Designing a minibinder for an anaerobic ribonucleotide reductase activator

The target is the anaerobic ribonucleoside-triphosphate reductase-activating protein from Erysipelotrichaceae, or possibly one domain of it.

Target sequence: MAKIRVATLLFDSIVDGPGLRNVLFVQGCSHGCLGCHNPESWDPLGAQAVDTQEIIQRLLEHPTRNLTLSGGEPFEQAEALVDIVKELKKHQFNLWSYSGYTYERLLEGSPAQKELLSYLDVLVDGPFILAKRSLSLLYRGSTNQRLIDLNATRQQKETIFFQPDISRVPAKQNLYI

The site is built mostly from loops, with some strand and a little helix. It includes target stretches L10 to D16, H37 to S41 and R133 to G141, along with F25 and the region around P170. The binder is a helical protein of 72 residues.

Starting binder: GYSKLFKLIFYGHQSRRNRILAHKLKKALLANPNASLDEQVKIVKETLKEYGYEATDDEVKEMIDFIKSALQ

All structures here are computer models, and every outcome is predicted from them rather than measured. Each design is made from the best so far, called the working design, and compared with it. Residues belong to the binder unless marked as the target's.

1. Problem: What comes of Y to H at position 11, in helix 1, with I to V at position 20, in helix 2? Solution: The design comes out behind in the prediction and is dropped. Y11 lies against target S136, L137, L138 and V169, whereas the smaller H11 keeps only L138. V20 loses the faint touch of I20 on target L10, and Q14 leaves target H37. Reduced nonpolar coverage is a likely cost, though neither substitution is isolated.

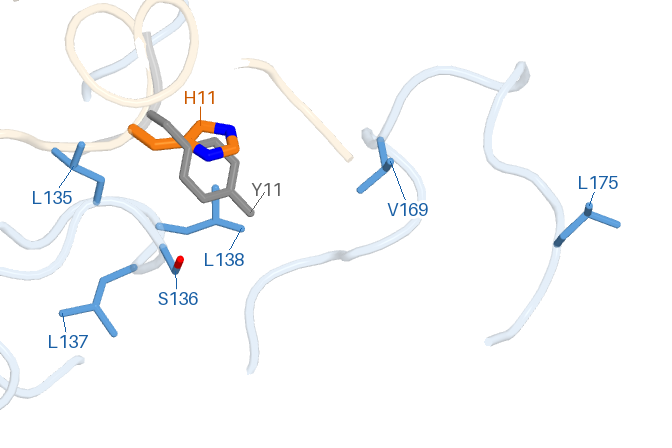
Y to H at position 11 near target L137, L138 and V169, with the old side chain gray, the new one orange and target residues blue. Each close-up shows one of several predicted models, with close polar atoms joined by dashes; the discussion ignores those that don't recur across predictions.

2. Problem: How does helix 2 take I to W at position 20 with A to M at position 22? Solution: This design scores far below the working design and is set aside. Beforehand, I20 grazes target L10 and A22 rests against target V15. Afterward the model cannot place the binder reliably, so crowding by either larger side chain is only a guess.

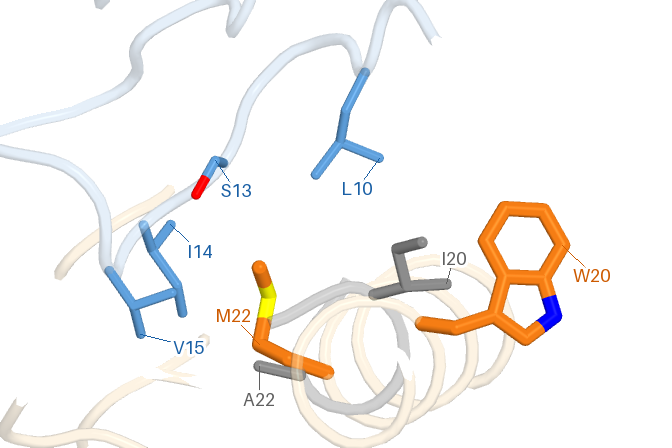
I to W at position 20 and A to M at position 22, near target L10, I14 and V15.

3. Problem: What follows from Q to D at position 14, in the loop after helix 1, with R to M at position 16, in helix 2? Solution: The modelled interaction gets stronger, and both substitutions enter the working design. Q14 hydrogen-bonds to target R133; negatively charged D14 forms a salt bridge there, adds a hydrogen bond to target H37 and touches target F128, while leaving target S134 and L135. M16 gives up the salt bridge of R16 to target E40 but lays its flexible, nonpolar chain against target F25 and N38. Either substitution could account for the gain.

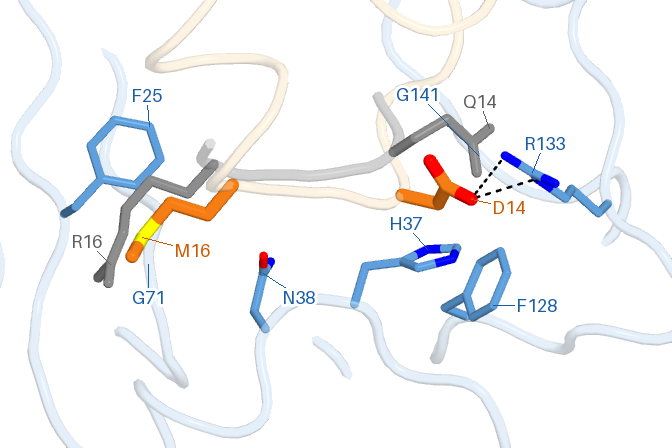
Q to D at position 14 and R to M at position 16, with target F25, H37, N38, F128 and R133.

4. Problem: What happens with K to W at position 4, in helix 1, and F to Q at position 66, in helix 4? Solution: The pair falls far behind in the prediction and is discarded. In the working design, K4 touches target L135 and F66 covers target I14. No dependable bound structure emerges for the variant. Polar glutamine may be a poor partner for isoleucine, but the bulky tryptophan could also be responsible.

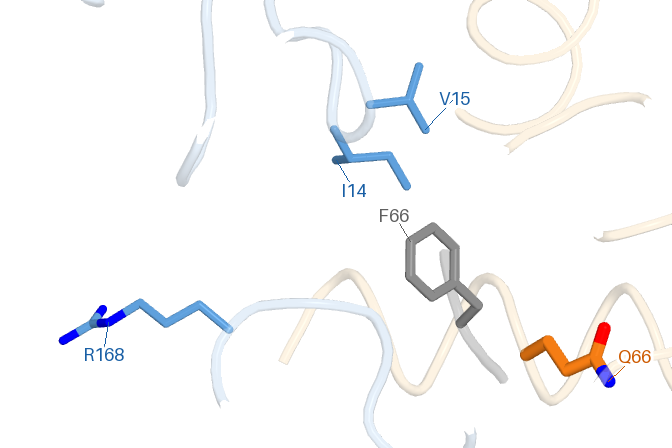
F to Q at position 66, near target I14, V15 and R168.

5. Problem: What is the effect of Y to F at position 2, in the N-terminal loop? Solution: It scores above the working design and is carried forward. Y2 lies against target V169 and P170 and hydrogen-bonds to the latter's backbone. F2, lacking the hydroxyl, touches target A171 instead. A wholly nonpolar ring may suit this stretch, although the contacts alone do not explain the gain.

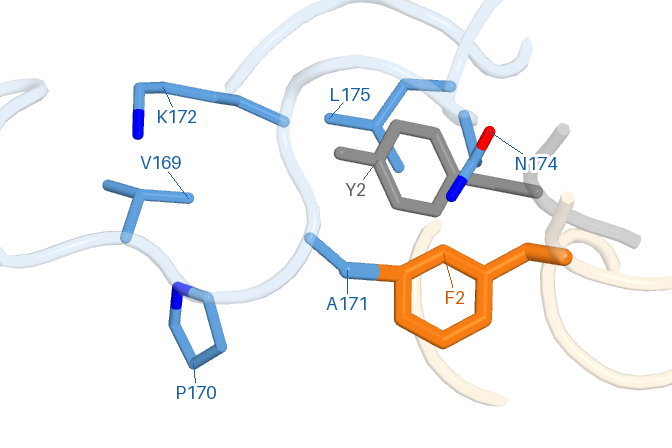
Y to F at position 2, beside target V169, P170, A171 and K172.

6. Problem: How does the binder fare with F to Q at position 10, in helix 1, and A to M at position 70, in helix 4? Solution: It lands far behind in the prediction, so neither is kept. Originally F10 meets target V15 and A70 meets target I14. The variant's placement is too uncertain to read contacts from. Added polarity at 10 or added bulk at 70 might disturb the fit around these nonpolar residues.

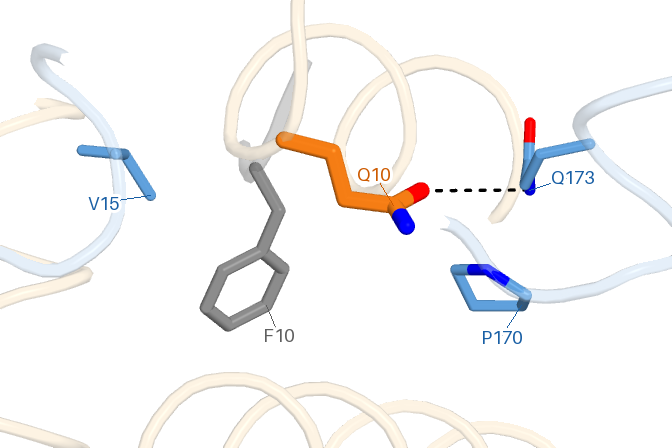
F to Q at position 10, near target V15, P170 and Q173.

7. Problem: What does H to N at position 23, in helix 2, do? Solution: The modelled interaction gets much weaker, and H23 stays. Both side chains touch target L10, although asparagine offers less surface than the histidine ring. Elsewhere, D14 loses target F128, and H13 trades a hydrogen bond to the backbone of target Y139 for one to target Y98. These shifts do not clearly explain so large a drop.

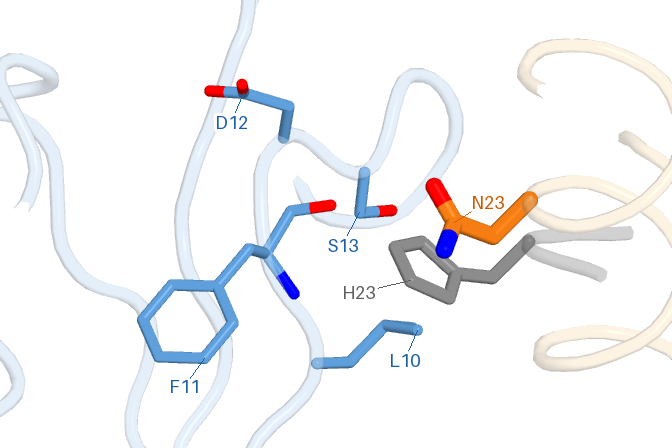
H to N at position 23, beside target L10, F11, D12 and S13.

8. Problem: What results from M to L at position 16, in helix 2, with A to Y at position 70, in helix 4? Solution: The design scores far below the working design and goes no further. Branched L16 still touches target F25 and N38 but lacks the backbone hydrogen bond that M16 makes to the latter. Y70 keeps target I14, reaches target G19 and L20, and hydrogen-bonds to target R168. The wider reach brings no net benefit, and the loss cannot be assigned to one substitution.

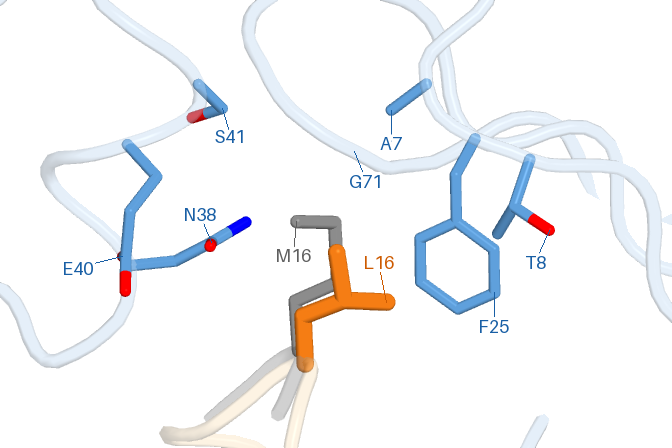
M to L at position 16, near target A7, F25, N38 and E40.

9. Problem: How does K to D at position 27, in helix 2, turn out? Solution: It comes out ahead in the prediction and joins the working design. Neither side chain has a lasting contact with the target. Elsewhere, F2 gains target K172, K26 gains target I14 and S69 gains target P170. The charge reversal may act indirectly, through long-range electrostatics or the seating of the helix.

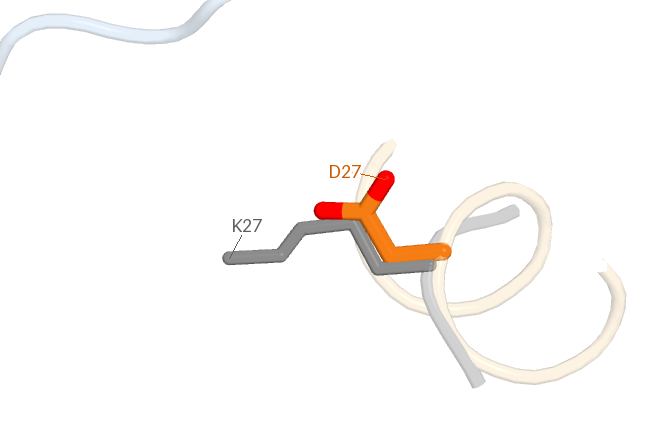
K to D at position 27, with no target residue close enough to be drawn.

10. Problem: With D27 in place, what does H to N at position 23 do? Solution: The design scores far below the working design and is dropped. H23 touches target L10 and F11; N23 keeps the first, loses the second and hydrogen-bonds to target S13. Both Y11 and H13 lose their contacts with target L137, which may outweigh the new bond in this setting.

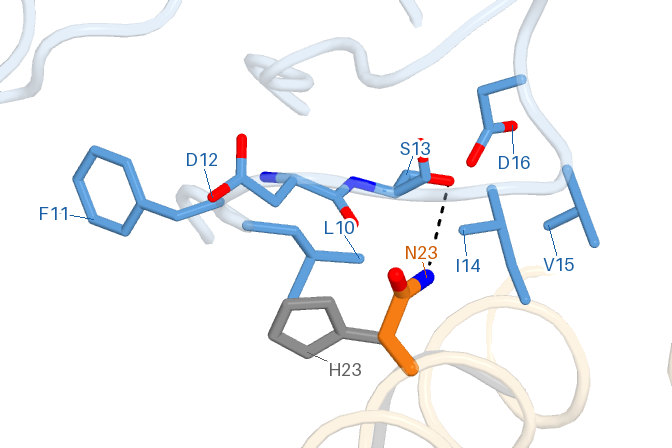
H to N at position 23, with target L10, F11 and S13.

11. Problem: What comes of E to Q at position 59, in helix 4? Solution: The modelled interaction gets weaker, so E59 remains. Neither residue steadily engages the target, and the contacts offer no explanation. Since the shape is nearly unchanged, the lost negative charge is a plausible cause.

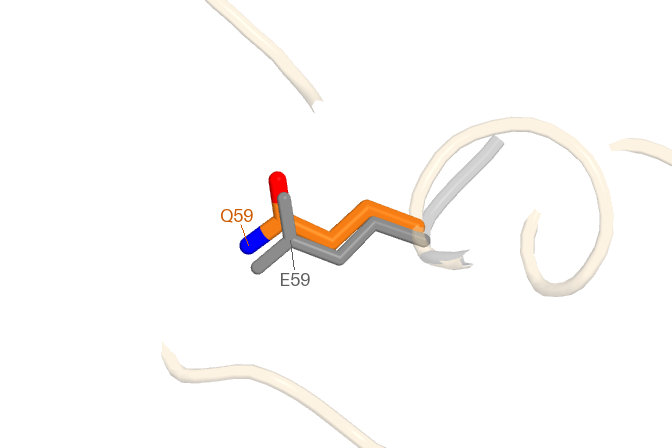
E to Q at position 59, with no target residue near enough to show.

12. Problem: How does the loop take D to Y at position 14? Solution: The design comes out behind in the prediction, and D14 is retained. Y14 touches target H37, F128 and R133, but the salt bridge to R133 becomes a hydrogen bond, and the hydrogen bonds to target H37 and N38 disappear. A compact carboxylate probably suits this polar spot better than a large neutral ring.

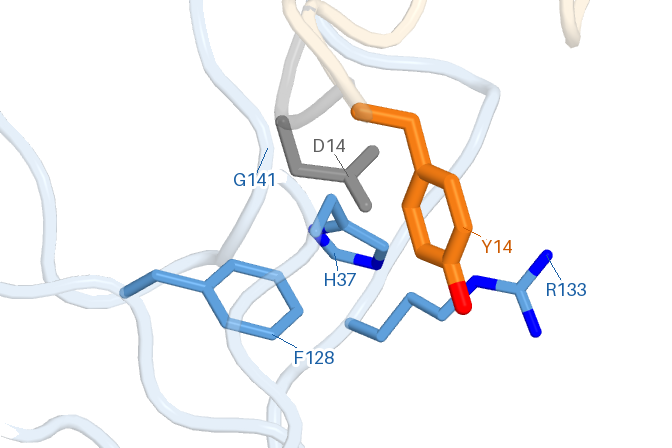
D to Y at position 14, among target H37, F128, R133 and G141.

13. Problem: What happens when H to N at position 23 comes with A to E at position 31, both in helix 2? Solution: The modelled interaction gets much weaker, and the pair is discarded. Where H23 meets target L10 and F11, N23 turns to hydrogen-bond with target S13 and the backbone of target I14. Position 31 has no steady contact before or after. Its added negative charge does not rescue a background in which N23 alone also fares poorly.

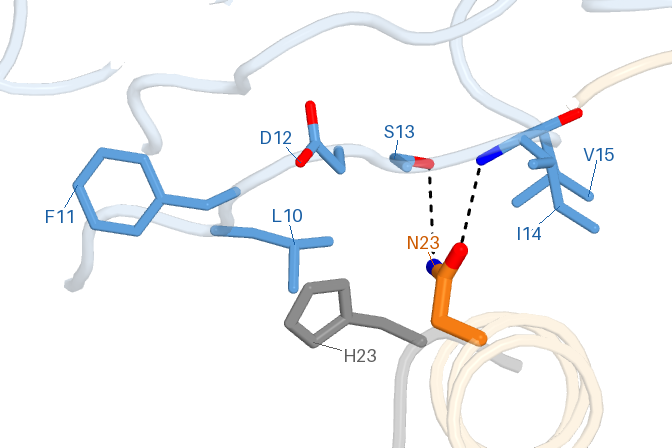
H to N at position 23, near target L10, F11, S13 and I14.

14. Problem: What is the effect of R to K at position 19, in helix 2? Solution: It scores below the working design, so R19 stays. K19 preserves the salt bridge to target D16 and the contacts with target V15 and F25, but loses the hydrogen bond to target S70. Arginine's longer, forked side chain appears better able to serve both polar partners at once.

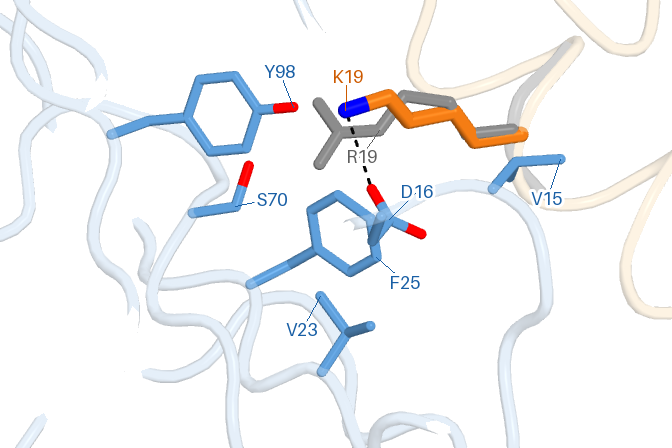
R to K at position 19, with target V15, D16, F25 and S70.

15. Problem: What follows from H to N at position 23 with V to F at position 44, in helix 3? Solution: This design ends up far behind in the prediction and is set aside. N23 leaves target L10 and F11 for target S13 and I14. Like V44, F44 makes no steady target contact. The binder shifts, with G12 gaining backbone hydrogen bonds to target L137 and G141 while F10 loses target V15. F44 might distort the helical bundle, but N23 alone already produces a large drop.

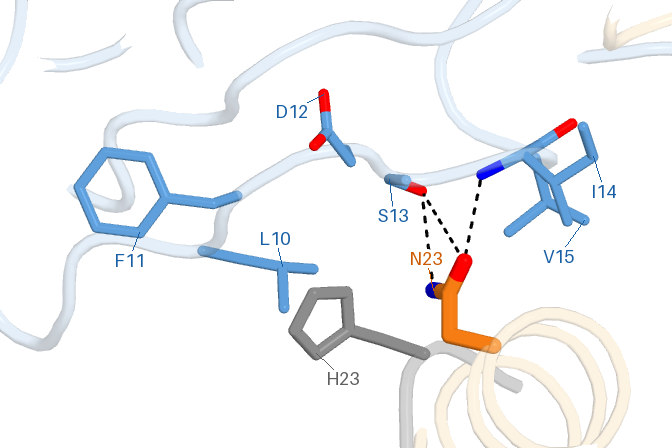
H to N at position 23, alongside target L10, S13, I14 and V15.

16. Problem: What does F to L at position 66, in helix 4, do? Solution: The modelled interaction gets much weaker, and F66 is kept. Its ring spans target I14 and P170, whereas L66 reaches only P170. H13 and D14 also lose hydrogen bonds to target L137 and N38, respectively. Being nonpolar seems insufficient here: the position apparently needs the ring's breadth.

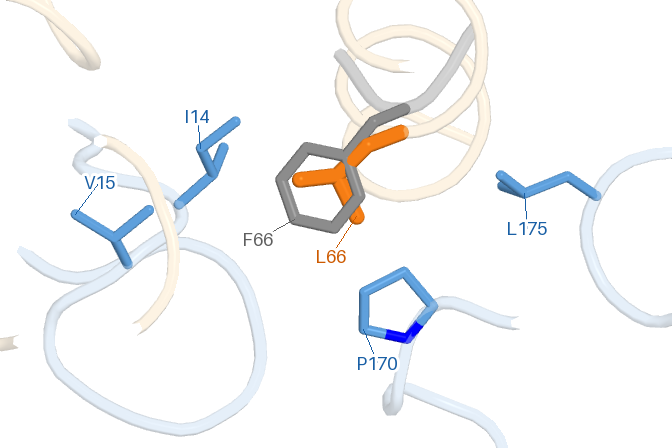
F to L at position 66, near target I14, V15, P170 and L175.

17. Problem: What happens with K to E at position 4, in helix 1, and H to N at position 23? Solution: The pair comes out ahead in the prediction and becomes the working design. Neither K4 nor E4 holds a steady target contact at this stage. N23 keeps target L10 and loses target F11, while I20 gains target T8 and L10, and K26 gains target D12. Because N23 alone scores far lower on the same background, E4 appears to make the difference, perhaps electrostatically. It is never tested without N23.

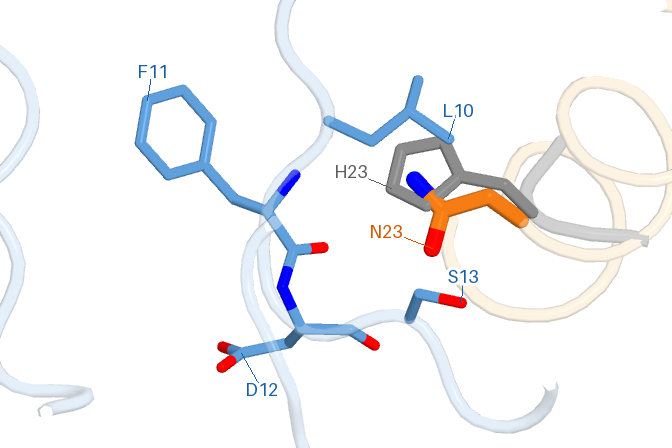
H to N at position 23, next to target L10, F11, D12 and S13.

18. Problem: How does F to Y at position 2, in the N-terminal loop, turn out? Solution: It scores below the working design, and F2 remains. The ring moves from target P170 to target Q173, and Y11 loses target L138. The hydroxyl may draw the ring toward more polar surroundings, and the result agrees with the preference for phenylalanine in design 5.

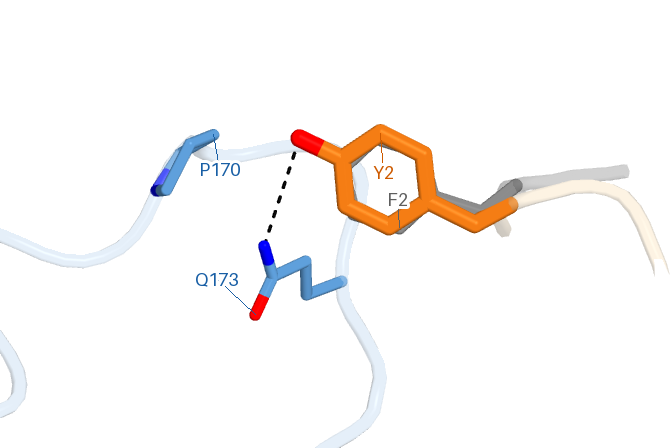
F to Y at position 2, with target P170 and Q173.

The best overall is design 17, which carries F2, E4, D14, M16, N23 and D27. It scores far above the starting binder, and its interface is modelled with confidence.

Final binder: GFSELFKLIFYGHDSMRNRILANKLKDALLANPNASLDEQVKIVKETLKEYGYEATDDEVKEMIDFIKSALQ

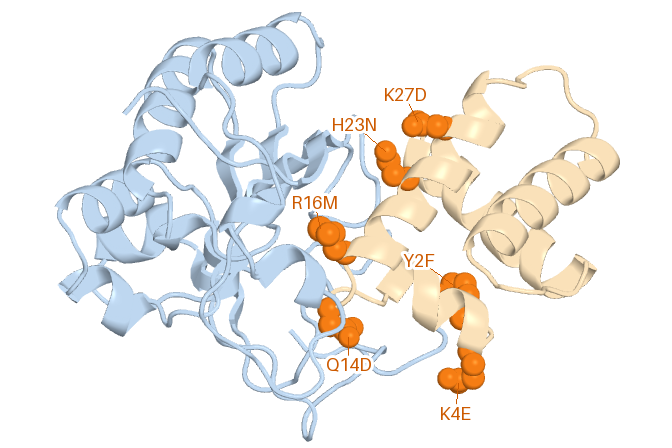
The whole final complex, with the target pale blue, the binder pale orange and side chains that differ from the start as orange spheres.

For this target, the predictions favor a polar anchor flanked by nonpolar contacts. The anchor has a small acid at 14 for target R133 and H37, and arginine at 19 for target D16 and S70. Between them, M16 lies against target F25 and N38, although its contribution is not isolated. H13, never substituted, hydrogen-bonds to the backbone of target V15, L137 and Y139.

Around the anchor, the models prefer phenylalanine at 66 across target I14 and P170, and phenylalanine over tyrosine at 2. Designs that score well also retain F10 and A22 against target V15, Y11 against target L138, I20 near target L10, and A70 against target I14, though these are only varied in pairs. Negative charge is favored at 27 and 59, and apparently at 4, without direct contact, but E31 shows that it is no general remedy.

The predictions argue against tyrosine at 14, lysine at 19, leucine at 66, and asparagine at 23 without E4. More tentatively, they discourage added bulk at 20, 22 and 70, and polar replacements for the aromatic residues at 10, 11 and 66.